# Reading a minibinder interface on an ABM domain protein

A histidine sits on a strand of the target, an ABM domain-containing protein from Actinomycetes, between a hydrophobic patch and a loop with exposed backbone. A 92-residue minibinder approaches it with its third and fourth helices. All structures here are computed, and every verdict on binding is a prediction drawn from them, not a measurement.

Target sequence: MVELEIYPERLDEFVAGIGANSRASRSEKGCLRFDVQHDLQIPVKFHFYEIYTDEDAFRIHHRQAPHYAEWQNVVARCVVPGTQHNTYAEPLFPQDIPEAAQPDRAQGLLPNTVGQR

Starting binder: MRLPDAEAERLLRAEFRRALRRVRMTGAQRREFRRLFEEFVETFRRTRGRPEGTVALLIRYSQLYKLAKKAPPENAEVARELITRLHLAANQ

Predicted structure:
Amino acid sequence: MVELEIYPERLDEFVAGIGANSRASRSEKGCLRFDVQHDLQIPVKFHFYEIYTDEDAFRIHHRQAPHYAEWQNVVARCVVPGTQHNTYAEPLFPQDIPEAAQPDRAQGLLPNTVGQR
Amino acid sequence: MRLPDAEAERLLRAEFRRALRRVRMTGAQRREFRRLFEEFVETFRRTRGRPEGTVALLIRYSQLYKLAKKAPPENAEVARELITRLHLAANQ
């Protein structure tokens, strides 16, 4: 999960940039979920909830994608320094993730017989 | 429970009037600031309770802030407070 805050004058640029990045990220075979959420109290604060099939899917493949490089430019222009916080976790119940049921994405999150990527 | 639309709109207008008293703007700038706020209210009416409303309102927050901050820079704190108050009221 990612939390960050945006310069108010760049909210429109940020929305365009994260819209493009999140849509491209959801097209990655290793990305099962990418939700962009707007904080209900702080209008410049956003949350990203992301699920990848395995560590290589986000650490290597996602971060080497061209849309990730463009996203880093959006971050440099729009995100207030020091406000981005990343929290990493594993699913407690991977079999309950609906996106993992898609045939081309089921490999990394399901237990034992399908948890092999 | 969500506030009735008319009550929510009254809160939005009250927040804007407080901000308008605090900003330092020429008459022309005040007219443009008010025009942008009316576009925000129209966007709120059209999109309230709909999923596409979040992005539409974010664009309006950016417009209001840019105008206020542009003239003069000390308006930035007033504008930041305004968009925060509008956001809270819009989510009532």

Each candidate adds mutations to the current lead, initially the starting binder. Mutated positions always belong to the binder.

## R80→L/N91→Q

What happens when helix 4 trades an arginine for leucine and lengthens an amide?

Prediction: The candidate outperforms the start in silico and becomes the current lead. R80 rested against target P8, whereas leucine only grazes P8 and V44. Q91 keeps the hydrogen bond to the target's L40 backbone and adds packing there, while binder H87 loses its own packing against L40. Glutamine's reach may help, but neither mutation is tested alone.

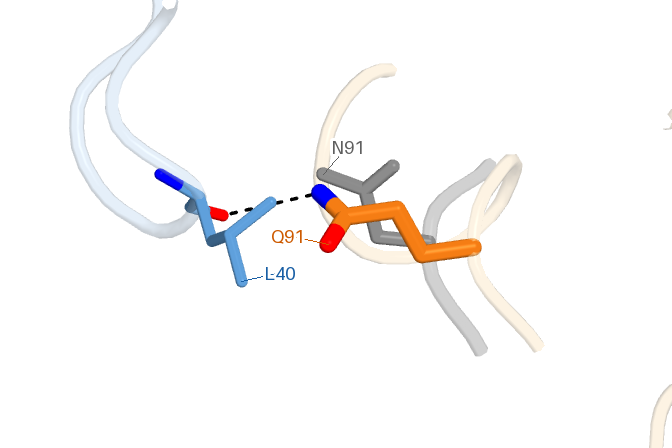
N91→Q beside target L40, with the old side chain gray, the new one orange and the target blue. Throughout, dashed lines are the polar contacts of just the one model drawn; the text goes by what most predictions agree on, which may be fewer bonds.

## T84→K/L88→R

How do two positive charges fare against the target's loop?

Prediction: They are predicted to be very damaging, and are dropped. K84 still touches target P43, and R88 replaces leucine's packing against target Q41 with a hydrogen bond to its backbone. That bond may not repay the cost of partly burying charges.

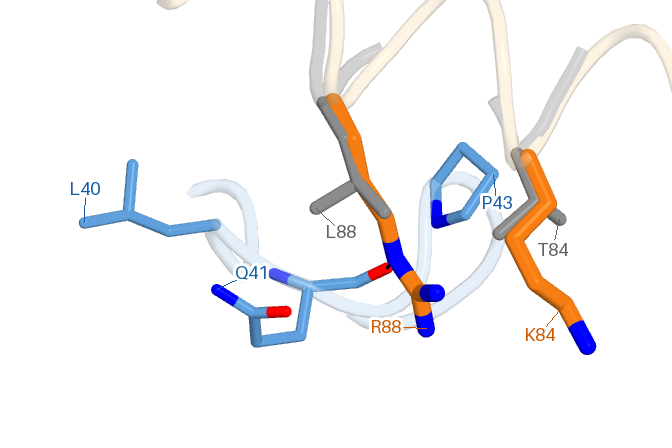
T84→K/L88→R with target L40, Q41 and P43.

## L11→R/T54→V

What follows from adding a charge to helix 1 and removing a hydroxyl from helix 3?

Prediction: The pair is predicted to be harmless, without displacing the lead. Binder position 11 makes no steady target contact either way. Valine meets target H38 as the similarly shaped threonine did, suggesting the hydroxyl is dispensable.

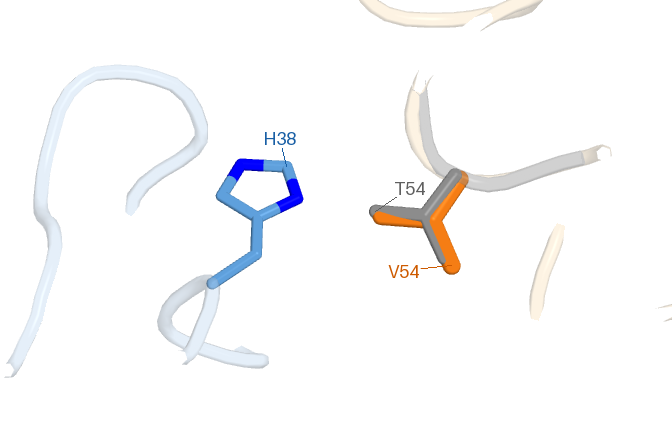
T54→V beside target H38.

## K66→F/L88→G

Suppose a lysine becomes aromatic and a leucine loses its side chain?

Prediction: A far weaker binder is expected, so the lead stands. K66 lay against target E9 and formed a salt bridge with D12, while L88 covered target Q41. The candidate cannot be placed reliably, but phenylalanine cannot pair charges, and glycine may loosen the helix.

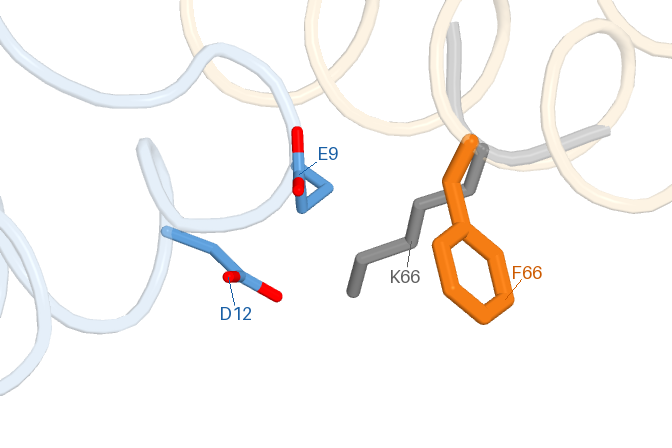
K66→F with target E9 and D12.

## Q63→K/L67→A

Do a new lysine and a smaller side chain in helix 3 matter?

Prediction: Both are predicted to be tolerated, with no clear gain, and neither is kept. These positions lack steady target contacts before and after. Binder H87 regains packing against target L40, to no evident effect.

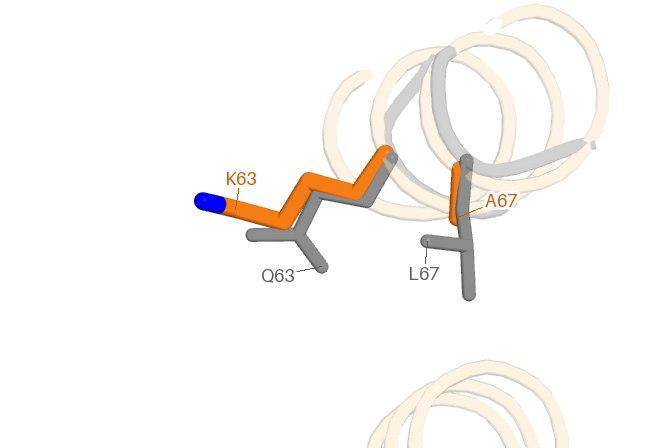
Q63→K/L67→A, with no target residue near enough to draw.

## S62→M/K66→E

What if helix 3 takes a methionine and a charge reversal?

Prediction: This is predicted to destabilize the complex severely, and is discarded. S62 hydrogen-bonded to the target's P8 backbone, and K66 paired with target D12. The new arrangement is uncertain, though methionine may crowd the backbone and glutamate probably repels the target's E9 and D12.

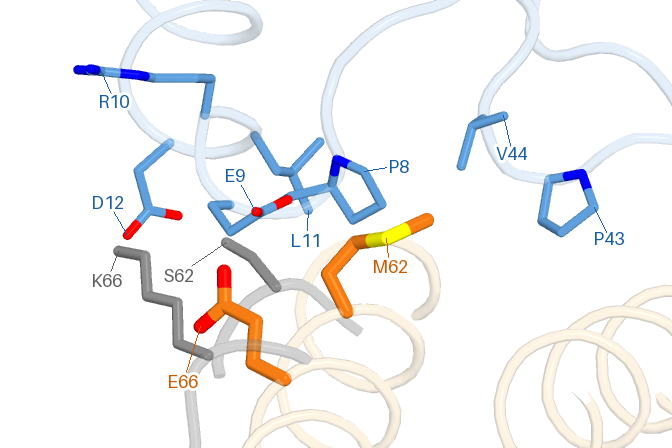
S62→M/K66→E with target P8 through D12, P43 and V44.

## L58→G/Y65→F

How does the binder respond to losing a leucine side chain and a tyrosine hydroxyl?

Prediction: It underperforms badly in silico and is set aside. L58 nestled among target L11, V15, H38 and F46, while Y65 lay over target P8 and E9. No dependable placement emerges, and leaving the hydrophobic patch unfilled seems the likelier cause.

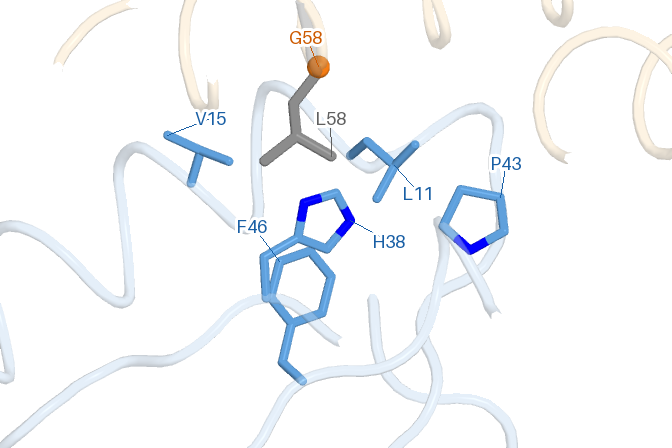
L58→G overlaid on the earlier pose, with target L11, V15, H38, P43 and F46.

## L80→F/H87→F

What do two phenylalanines do on helix 4?

Prediction: They are predicted to be roughly neutral, leaving the lead unchanged. F80 settles against target P8 and V44, which leucine only brushed. F87 retains contact with target H38 and P43, gives up histidine's hydrogen bonds to the D39 and L40 backbone, and leans on L40 and Q41. Extra packing may offset the lost bonds.

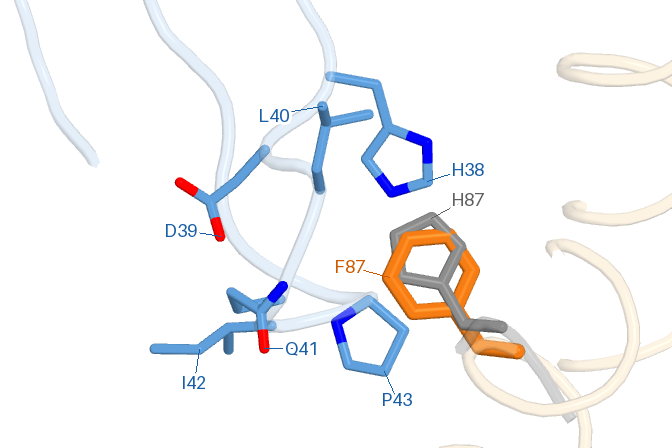
H87→F with target H38 through P43.

## L80→V/H87→Y

And valine and tyrosine at those same positions?

Prediction: This pair is predicted to be very harmful and is not kept. L80's light touch on target P8 and V44 and H87's backbone bonds give way to an unresolved interface. Tyrosine's hydroxyl may not fit, or valine may be too small to offer compensating packing.

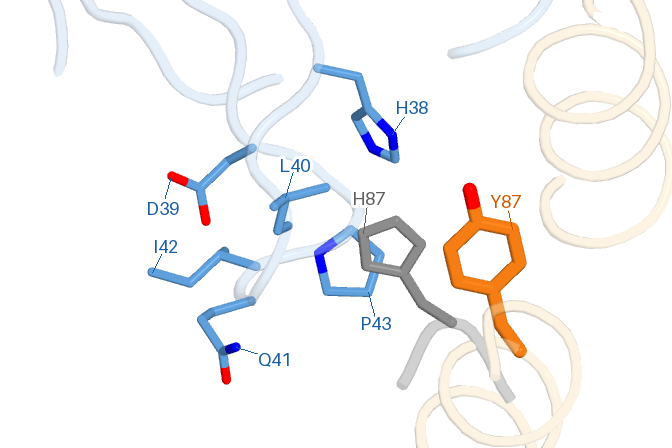
H87→Y with target H38 through P43.

## V55→A/S62→D

What comes of trimming a valine and making a serine acidic?

Prediction: Much weaker binding is expected, and the lead holds. V55 touched target V15, and S62 bonded to the target's P8 backbone. The new contacts are unclear, but alanine offers less hydrophobic surface, and aspartate would sit near the target's acidic E9 and D12.

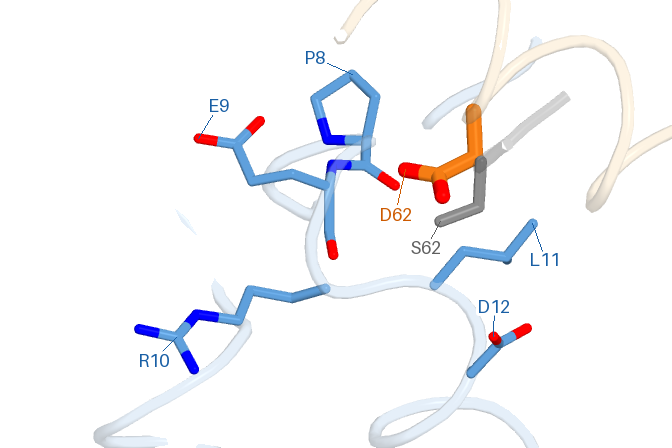
S62→D with target P8 through D12.

## L58→Y/K69→Q

How does a larger residue at 58 combine with a neutral one at 69?

Prediction: The combination is predicted to destabilize the complex greatly, and is dropped. L58 filled the hydrophobic patch, and K69 formed a salt bridge with target E9. Without a trustworthy structure, crowding by tyrosine and the lost charge pair both remain plausible causes.

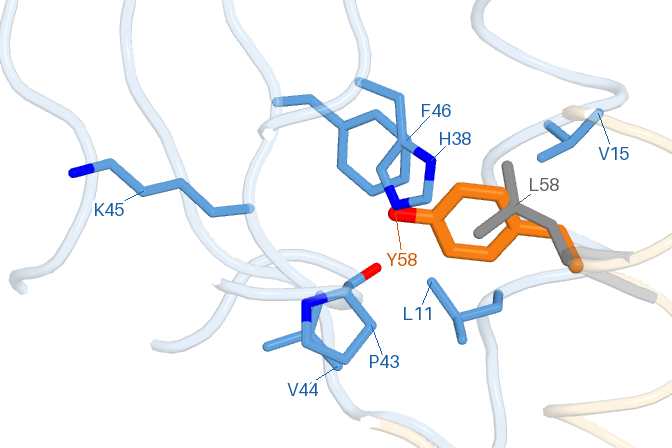
L58→Y overlaid on the earlier pose, with target residues including L11, V15, H38 and F46.

## Q29→E/Y65→A

What if helix 2 gains an acid and helix 3 sheds a ring?

Prediction: The mutations are predicted to stabilize the complex, and both enter the current lead. Position 29 has no steady target contact either way, and A65 still meets target P8 and E9. Elsewhere, binder I59, I83 and H87 gain packing against target D12, P43 and L40, respectively, while S62 loses its bond to the target's P8 backbone. Removing the ring may let the helices settle closer, though E29 could also contribute.

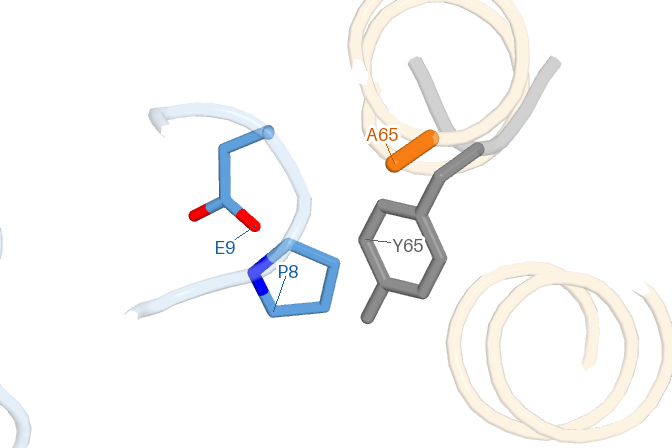
Y65→A with target P8 and E9.

## Y61→H/T84→V

Where do a smaller ring and a threonine-to-valine swap leave the binder?

Prediction: It underperforms the new lead by a wide margin in silico and is discarded. Y61 only skimmed target L11, and T84 rested on target P43. The candidate's position is uncertain, and those modest contacts do not explain so large a drop.

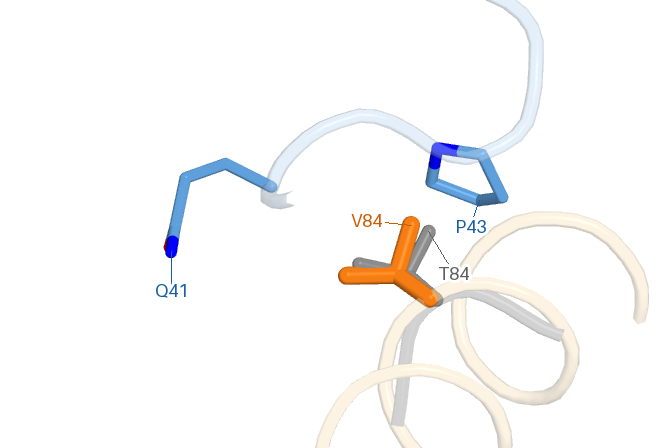
T84→V overlaid on the earlier pose, with target Q41 and P43.

## L58→P/K66→L

What do proline and leucine bring to helix 3?

Prediction: They are predicted to be highly damaging, so the lead stays. L58's hydrophobic contacts and K66's salt bridge to target D12 have no reliably modelled replacement. Proline probably distorts the helix, and leucine has no charge to offer.

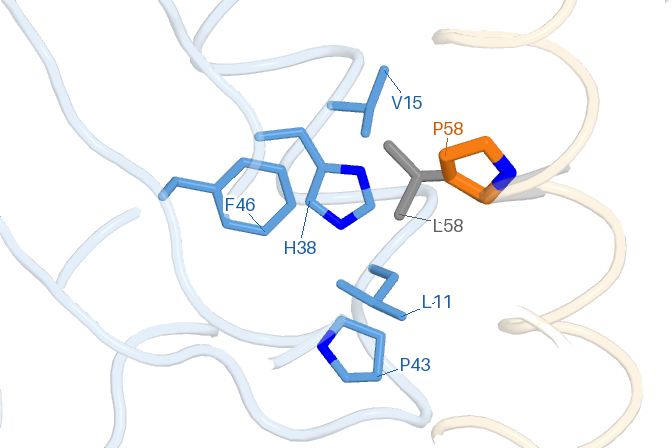
L58→P overlaid on the earlier pose, with target L11, V15, H38, P43 and F46.

## L58→F/K69→L

How about hydrophobic replacements at both 58 and 69?

Prediction: This candidate is expected to be a much weaker binder and is not adopted. It finds no convincing fit. Phenylalanine may be too bulky for the space leucine occupied among target L11, V15, H38 and F46, but K69's salt bridge to target E9 is lost too.

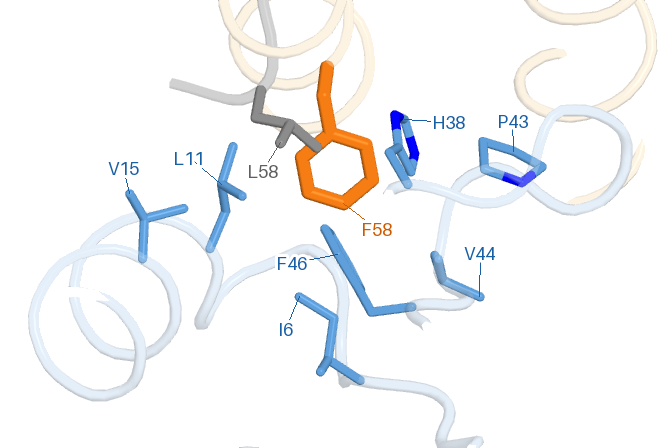
L58→F with target residues including L11, V15, H38 and F46.

## V55→I/S62→R

What happens when positions 55 and 62 both grow?

Prediction: The change is predicted to be severely harmful and is dropped. In the lead, V55 touches target V15, while S62 tucks against target L11 and D12, hydrogen-bonding to D12 and the E9 backbone. The new geometry is unresolved. Arginine's charge should suit this acidic area, so size is the more plausible problem.

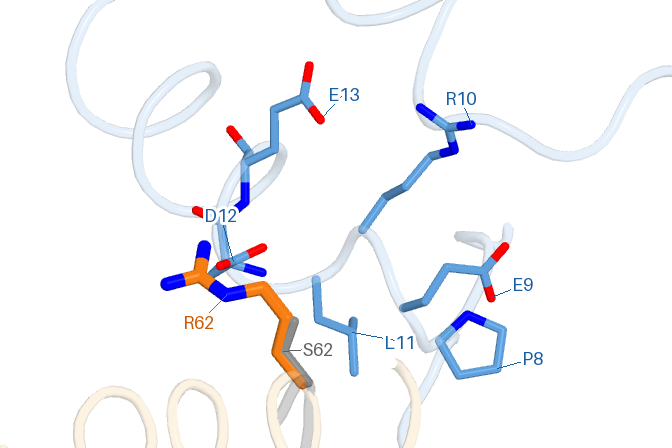
S62→R overlaid on the earlier pose, with target P8 through E13.

## Y61→W/S62→D

How do tryptophan and aspartate fare side by side?

Prediction: They underperform heavily in silico, and the lead is retained. Y61 had only a faint contact with target L11, whereas S62 bonded to target E9 and D12. No clear binding arrangement results. Both candidates carrying D62 fare poorly, which suggests charge repulsion without isolating it.

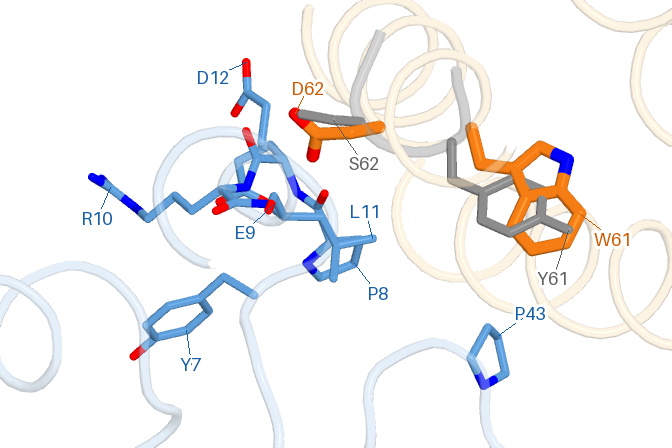
Y61→W/S62→D overlaid on the earlier pose, with target Y7 through D12 and P43.

## The design with Q29→E/Y65→A/R80→L/N91→Q

The best design carries these four mutations. Its interface is modelled with confidence, and it is expected to be a far stronger binder than the start.

Final binder: MRLPDAEAERLLRAEFRRALRRVRMTGAERREFRRLFEEFVETFRRTRGRPEGTVALLIRYSQLAKLAKKAPPENAEVALELITRLHLAAQQ

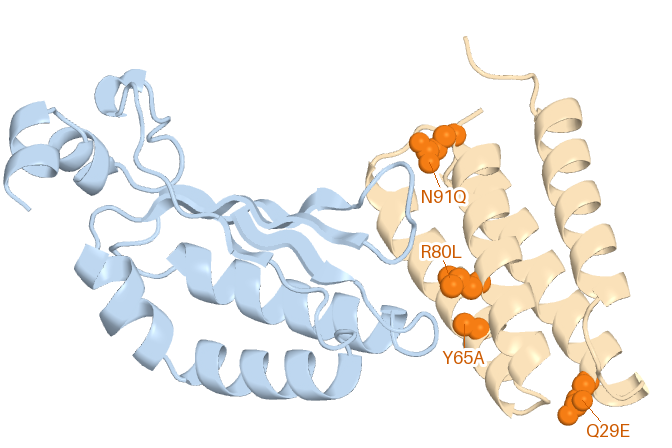
The final complex, with the target pale blue, the binder pale orange and side chains that differ from the start as orange spheres.

## What this target wants

Because mutations come in pairs, preferences at single positions are inferences. On binder helix 3, the predictions favor leucine at 58 for the patch formed by target L11, V15, H38 and F46, supported by valine at 55 and threonine or valine at 54. They favor small residues facing target P8 through D12, namely a hydrogen-bonding serine at 62 and alanine at 65. Lysines at 66 and 69 complement target D12 and E9, and binder I59 adds packing against D12.

On helix 4, the favored design sets L80 against target P8, I83 and T84 against target P43, and L88 against target Q41. Binder H87 and Q91 hydrogen-bond to the target loop's backbone, although phenylalanine at 87 is tolerated alongside F80.

The predictions argue against resizing position 58, placing bulk or negative charge at 62, giving up the lysine salt bridges, putting positive charges at both 84 and 88, and introducing glycine or proline into the contact helices.